The target is ThiS, a small bacterial sulfur-carrier protein involved in thiamine biosynthesis.

Target sequence: MPTATIKLYSVLAQHLPPGAEKNTAPLQIDAATTVGGLIGSLNLPPQHCHLVLLNGVFVPPDARGSTPVRDGDALAIWPPVAGG

The binder is a nanobody (VHH) that starts from this sequence: QVQLVESGGGLVQAGGSLRLSCAASGFTLSRNMNAWFRRAPGKEREFVAAILPNSDTTFYTDSVKGRFTISRDHAKNTVSLQMNSLRPEDTAVYYCATIIYSTYGMYWGQGTRVTVSA

In silico complex, binder last:
């Protein structure tokens, strides 16, 4: 099963599936999965998706809908402010 | 008129240290997330370190943890990257970046070259 690693920080961590450890969880993906698609399916507020890194490379907002996520990729997302 | 200007790059032997600086004009750094990225020849810009607005909470890519320190100087409106125990694989052009809180836009400096010789 193709799988990516999702890392969500601060207030975004509340959107991780059950069983996540240290802000990190595995996520099943398919051939159509994009960065923007994952943001939507995880119900992440777009205003909180400030720094978005795919394998350490910045994905700007206008590229998220067209940037594929593949097996073994790591997607990390930070909000604009630190959590409380 | 957001501007970011990096300085402090150069040639250094492995095991040495460099301190990079990034001066900002047109905005106040403390309200924004600030980051350092680097680009080795033939590769994309890769994340190195970030410092979050207002809290000074920091994050680092694994390969630099314990060796690099990102910091902010509010009085000078600058962000710095202290790089210790440098290795040849740290050779890259280093870019200062700011993600603007209100617009989510990313602003980049011109880059400063760091070369670490064996």
């Amino acid at each position: 099963m193709p799988t990516a690693t999702i890392k969500l920080y601060s207030v975004l961590a509340q959107h991780l599936p059950p069983g996540a450890e240290k802000n990190t969880a595995p996520l099943q993906i398919d051939a159509a999965t994009t960065v923007g698609g994952l943001i939507g399916s995880l119900n992440l507020p777009p205003q909180h998706c400030h720094l978005v890194l795919l394998n350490g490379v910045f994905v700007p907002p206008d590229a998220r809908g067209s940037t594929p996520v593949r097996d073994g990729d790591a997607l990390a997302i930070w909000p604009p402010v630190a959590g409380g | 008129q957001v501007q970011l200007v990096e300085s402090g790059g150069g040639l250094v032997q492995a095991g040495g240290s460099l301190r990079l600086s990034c001066a900002a004009s047109g905005f106040t750094l403390s309200r924004n997330m600030n980051a350092w990225f680097r680009r080795a020849p033939g590769k994309e810009r890769e994340f190195v370190a970030a410092i979050l607005p207002n809290s000074d909470t920091t994050f680092y890519t694994d390969s630099v943890k314990g060796r690099f320190t990102i910091s902010r100087d509010h009085a000078k409106n600058t962000v710095s990257l202290q790089m210790n125990s440098l290795r040849p694989e740290d050779t890259a052009v280093y870019y200062c970046a700011t993600i603007i809180y209100s617009t989510y836009g990313m602003y980049w400096g011109q880059g400063t070259r760091v070369t670490v010789s064996a």

The site on ThiS combines strand residues (Y9, H50, L51, L53, W78), a loop running from G56 to F58, the helical residue P61, and the C-terminal stretch from P79 to G83. Nanobody positions are counted straight along the chain, without an antibody numbering scheme. Every gain, loss or tie described here is a computed estimate rather than a measurement, and so are the structures.

## Mutant 1: L52I

Binder L52, in CDR2, becomes isoleucine. The starting design cannot be placed reliably on the target, so the leucine has no contacts to describe. The replacement is predicted to be neutral and is not kept. I52 rests against target A82, but moving the branch point of a side chain this size apparently achieves little.

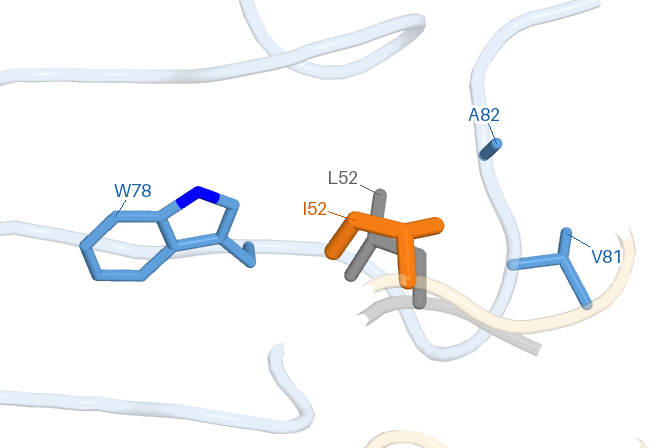
L52I near target W78, V81 and A82, with the old side chain in gray, the new one in orange and target residues in blue. Only one of the repeated predictions is pictured each time, with dashes for its possible hydrogen bonds; the discussion ignores those that don't recur across predictions.

## Mutant 2: L52F

The same leucine, still without a dependable position on the target, is replaced by phenylalanine. This mutant ranks far better than the start and becomes the best design so far. F52 lies against target W78, V81 and A82. A broad, flat ring probably spans this hydrophobic patch, from the tryptophan to the C-terminal stretch, in a way that leucine and isoleucine cannot.

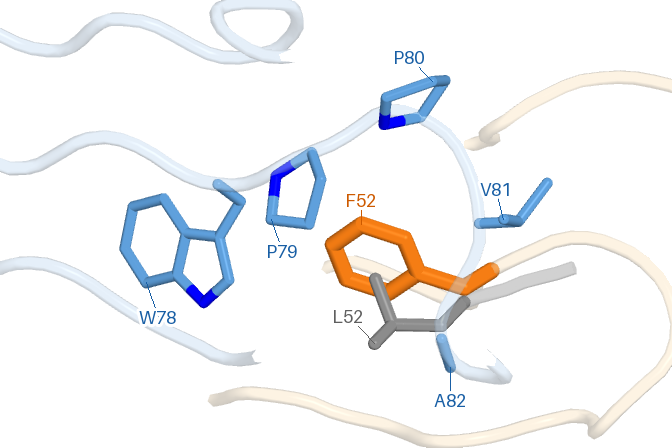
L52F beside the target segment from W78 to A82.

## Mutant 3: Y104L

In CDR3, binder Y104 contacts target Q47 and H50 and makes a hydrogen bond to the Q47 backbone. With leucine in its place, the mutant underperforms the best design so far in silico and is dropped. L104 still meets H50 but has neither interaction with Q47. It may give up what the tyrosine offers while still taking up room beside H50.

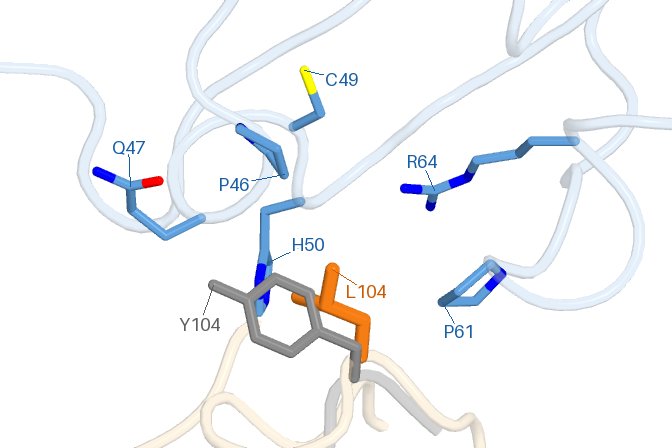
Y104L with target Q47, H50, P61 and their neighbors.

## Mutant 4: F52Y

Tyrosine adds a hydroxyl to binder F52, whose ring sits on target W78, V81 and A82. The replacement is predicted to diminish binding, so phenylalanine stays. Y52 keeps those partners and gains a hydrogen bond to the backbone of target P79, while binder T57 loses contact with A82. Stripping water from the hydroxyl and fitting it in may cost more than the bond returns.

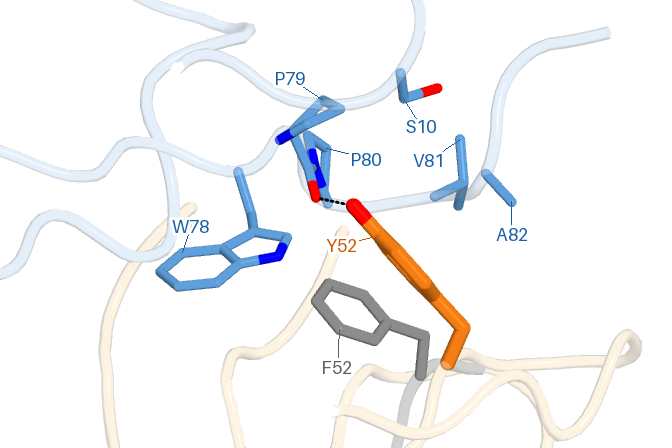
F52Y among target S10 and residues W78 to A82.

## Mutant 5: Y104G

Glycine removes the side chain of binder Y104, the residue that leans on target Q47 and H50 and hydrogen-bonds to the Q47 backbone. The result ranks better, and Y104G joins L52F in the best design so far. G104 only grazes target H50, F58 and P61, so direct contacts do not explain the gain. Since leucine ranks worse here, the benefit may come from glycine's backbone freedom or lack of bulk, either of which could let CDR3 settle more comfortably.

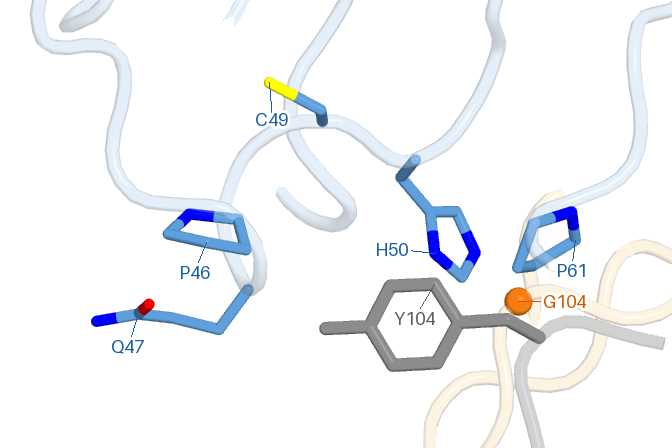
Y104G facing target P46, Q47, C49, H50 and P61.

## Mutant 6: Y101W

Binder Y101, a CDR3 residue resting on target P80, is enlarged to tryptophan. This is predicted to be deleterious, and the tyrosine is retained. W101 makes only glancing contact with target H50 and P80. Aromatic rings often pair well with proline, but the larger indole may not fit in a useful orientation here.

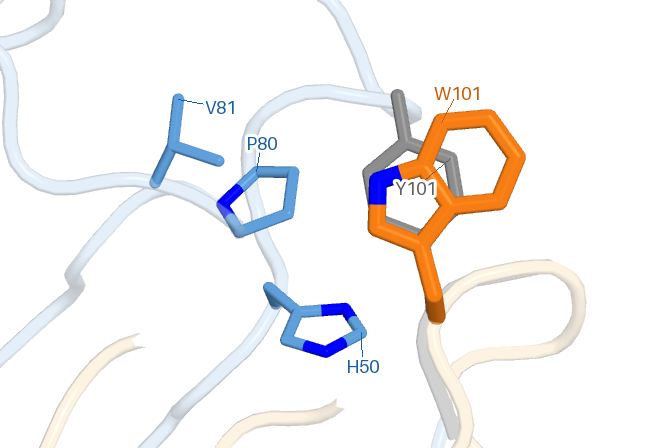
Y101W next to target H50, P80 and V81.

## Mutant 7: N54I

In CDR2, binder N54 just brushes target V81 and is replaced by isoleucine. The ranking hardly moves, and the best design so far is unchanged. I54 has the same marginal contact with V81, which suggests that too little of the added hydrophobic surface is buried to matter.

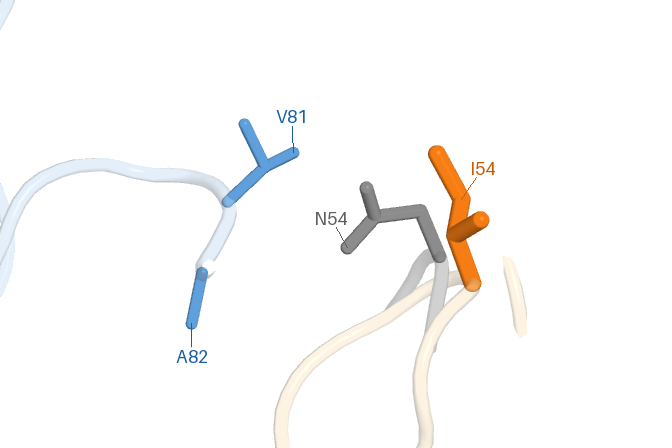
N54I alongside target V81 and A82.

## Mutant 8: I99L

Binder I99, in CDR3, sits against target H50 and L51 and is exchanged for its isomer leucine. The replacement is predicted to boost binding and is carried forward. L99 holds both contacts and also reaches target F58, while binder S55, over in CDR2, gains a hydrogen bond to the backbone of target A82. Branching farther from the backbone probably matches this surface better, and may slightly reseat the whole nanobody.

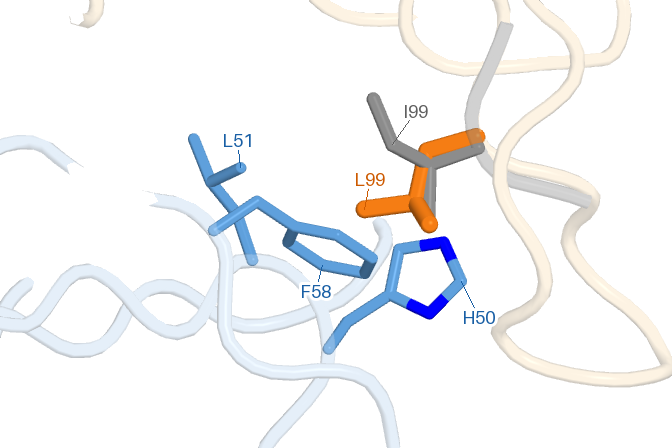
I99L against target H50, L51 and F58.

## Mutant 9: F52V

Valine takes the place of binder F52, which covers target W78, V81 and A82. This mutant ranks far worse than the best design so far and is discarded. V52 reaches only A82, and the hydrogen bond from binder S55 disappears. A new contact between binder P53 and target P80 does not compensate. Valine seems simply too short to bridge the patch.

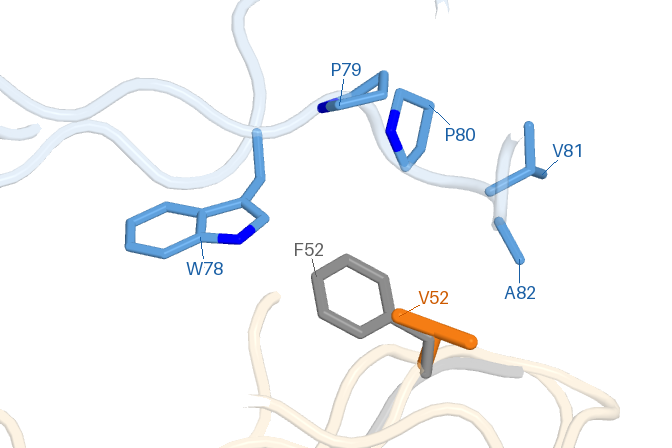
F52V and the target stretch from W78 to A82.

## Mutant 10: Y101D

Binder Y101, the ring against target P80, becomes a short, negatively charged aspartate. The predicted effect is neutral, and the replacement is not adopted. D101 leaves P80 and only skims target H50. Elsewhere, binder F52 trades target V81 for L51, and target A82 gains binder F59 while losing binder T57 and the S55 hydrogen bond. These shifts may cancel out, or the P80 contact may be worth little to begin with.

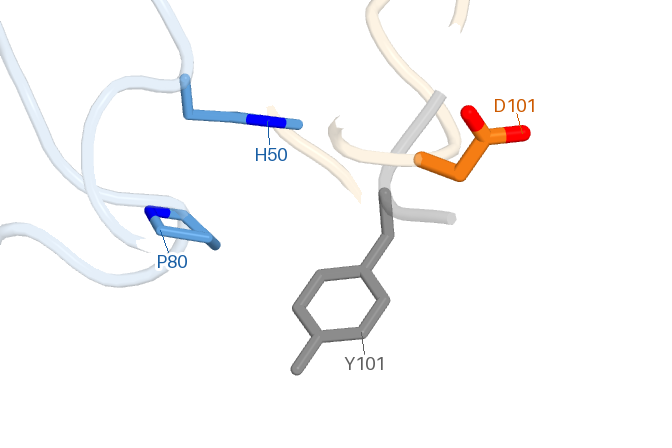
Y101D shown with target H50 and P80.

## Mutant 11: A50I

Binder A50, in CDR2, has no consistent contact with the target. Replacing it with isoleucine gives a mutant that underperforms in silico, so alanine remains. I50 does reach target L51, but the hydrogen bond between binder S55 and target A82 is lost. The extra bulk plausibly nudges CDR2 out of position, a reminder that a new contact can carry a cost elsewhere.

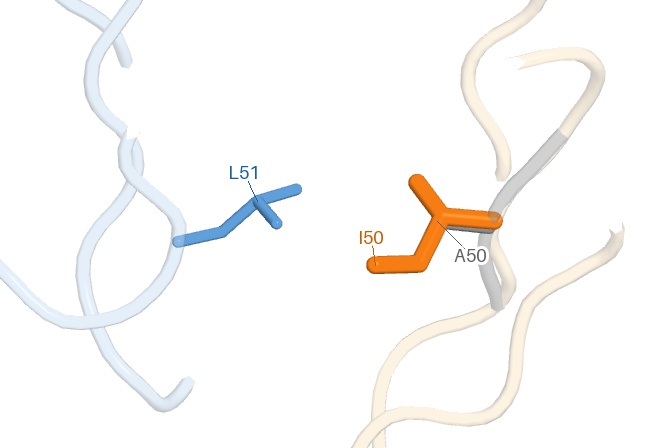
Binder replacement A50I near target L51.

## Mutant 12: M33I

In CDR1, binder M33 touches target L51 and is changed to isoleucine. The mutant outperforms the best design so far in silico and takes its place. I33 contacts target H50 and P80 instead of L51, and binder F59 takes over from T57 against target A82. A compact, less flexible side chain may fit between the strand and the C-terminal stretch more neatly than methionine does.

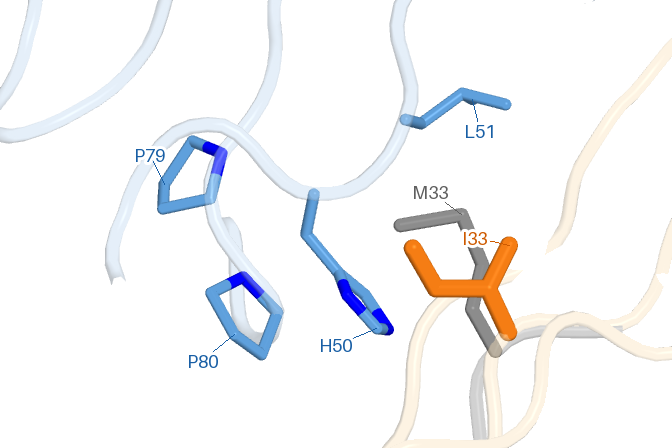
M33I amid target H50, L51, P79 and P80.

## Mutant 13: I33V

Valine trims one carbon from binder I33, which bears on target H50 and P80. The two designs rank about equally, and isoleucine is kept. V33 touches both residues only lightly, while binder F52 picks up target L51. That gain may offset the looser fit, or the beta-branched shape common to both side chains may matter more than their reach.

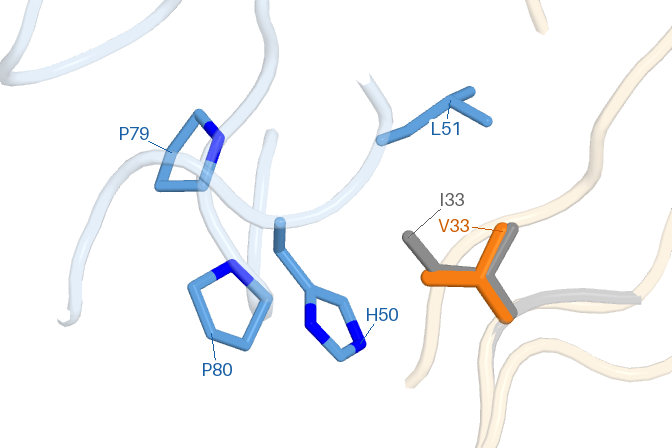
I33V with target H50, L51, P79 and P80 around it.

## Mutant 14: N54L

Leucine replaces binder N54, which lies at the edge of contact with target V81. Predicted binding is essentially unchanged, so asparagine stays. L54 makes fuller contact with V81 than either asparagine or isoleucine does. As neither hydrophobic replacement helps, this position is probably peripheral to the interface.

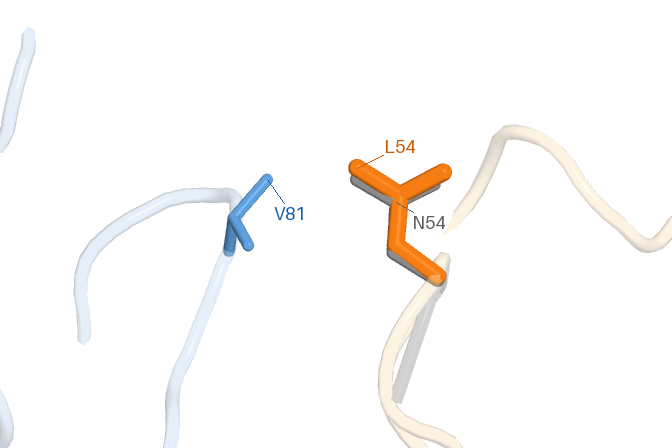
N54L beside target V81.

## Mutant 15: Y101S

Binder Y101, still lying on target P80, is cut down to serine. This replacement is predicted to be neutral and is not carried forward. S101 loses P80 and has only a faint contact with target H50. Together with the aspartate result, this suggests that the tyrosine ring is dispensable, and that tryptophan's penalty comes from its bulk more than from a weakened P80 contact.

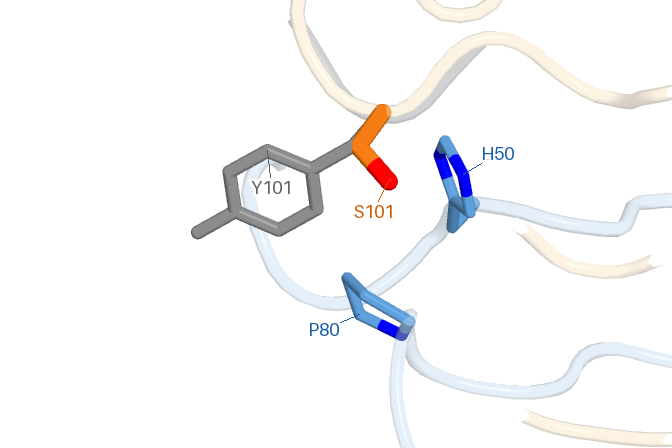
Y101S near target H50 and P80.

## Mutant 16: F52M

Methionine, hydrophobic but flexible, replaces binder F52 on the patch formed by target W78, V81 and A82. The mutant ranks worse, and phenylalanine is retained. M52 reaches the same residues, although binder F59 loses its contact with A82. Having the same partners need not mean fitting them equally well: a rigid ring probably covers them better and gives up less freedom on docking.

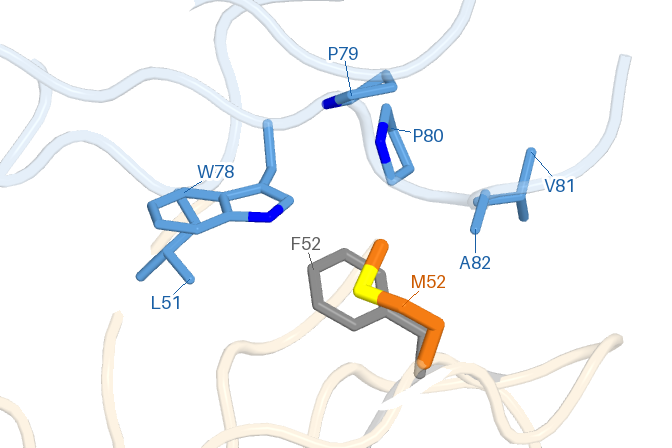
F52M with target L51 and residues W78 to A82.

## The overall best design and what the predictions favor

The overall best design carries M33I, L52F, I99L and Y104G. It ranks far better than the start, and its interface is predicted with confidence.

Final sequence: QVQLVESGGGLVQAGGSLRLSCAASGFTLSRNINAWFRRAPGKEREFVAAIFPNSDTTFYTDSVKGRFTISRDHAKNTVSLQMNSLRPEDTAVYYCATLIYSTGGMYWGQGTRVTVSA

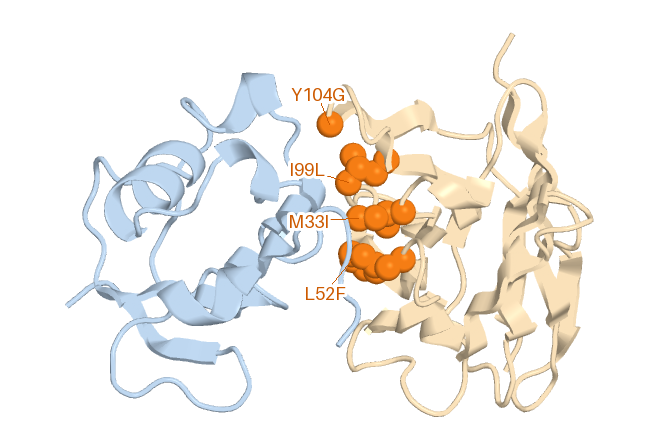
The whole final complex, with ThiS in pale blue, the nanobody in pale orange and the side chains that differ from the start as orange spheres.

The predictions favor a largely hydrophobic binding face with closely matched shapes. Binder position 52 shows the largest effects and calls for phenylalanine against target W78, V81 and A82, with binder F59 nearby on target Y9, W78 and A82. Leucine is preferred to isoleucine at binder position 99, where it spans target H50, L51 and F58. Binder position 33 suits isoleucine, or valine about equally, next to target H50 and P80. At binder position 104, glycine is favored over tyrosine and leucine.

The rest of the modelled interface is untested by replacement. From the nanobody framework, F37 meets target L53 and F58, E44 meets target V57, and F47 lies on target L53 and G56, with a backbone-to-backbone hydrogen bond to G56. Binder M106, in CDR3, also contacts target F58.

Binder position 54 tolerates hydrophobic residues and position 101 tolerates small polar ones, in both cases without gain. The predictions argue against shrinking F52 to valine, adding a hydroxyl to it or swapping it for a flexible chain. They also disfavor leucine at 104 and extra bulk at binder positions 50 and 101, even where that bulk creates a new contact.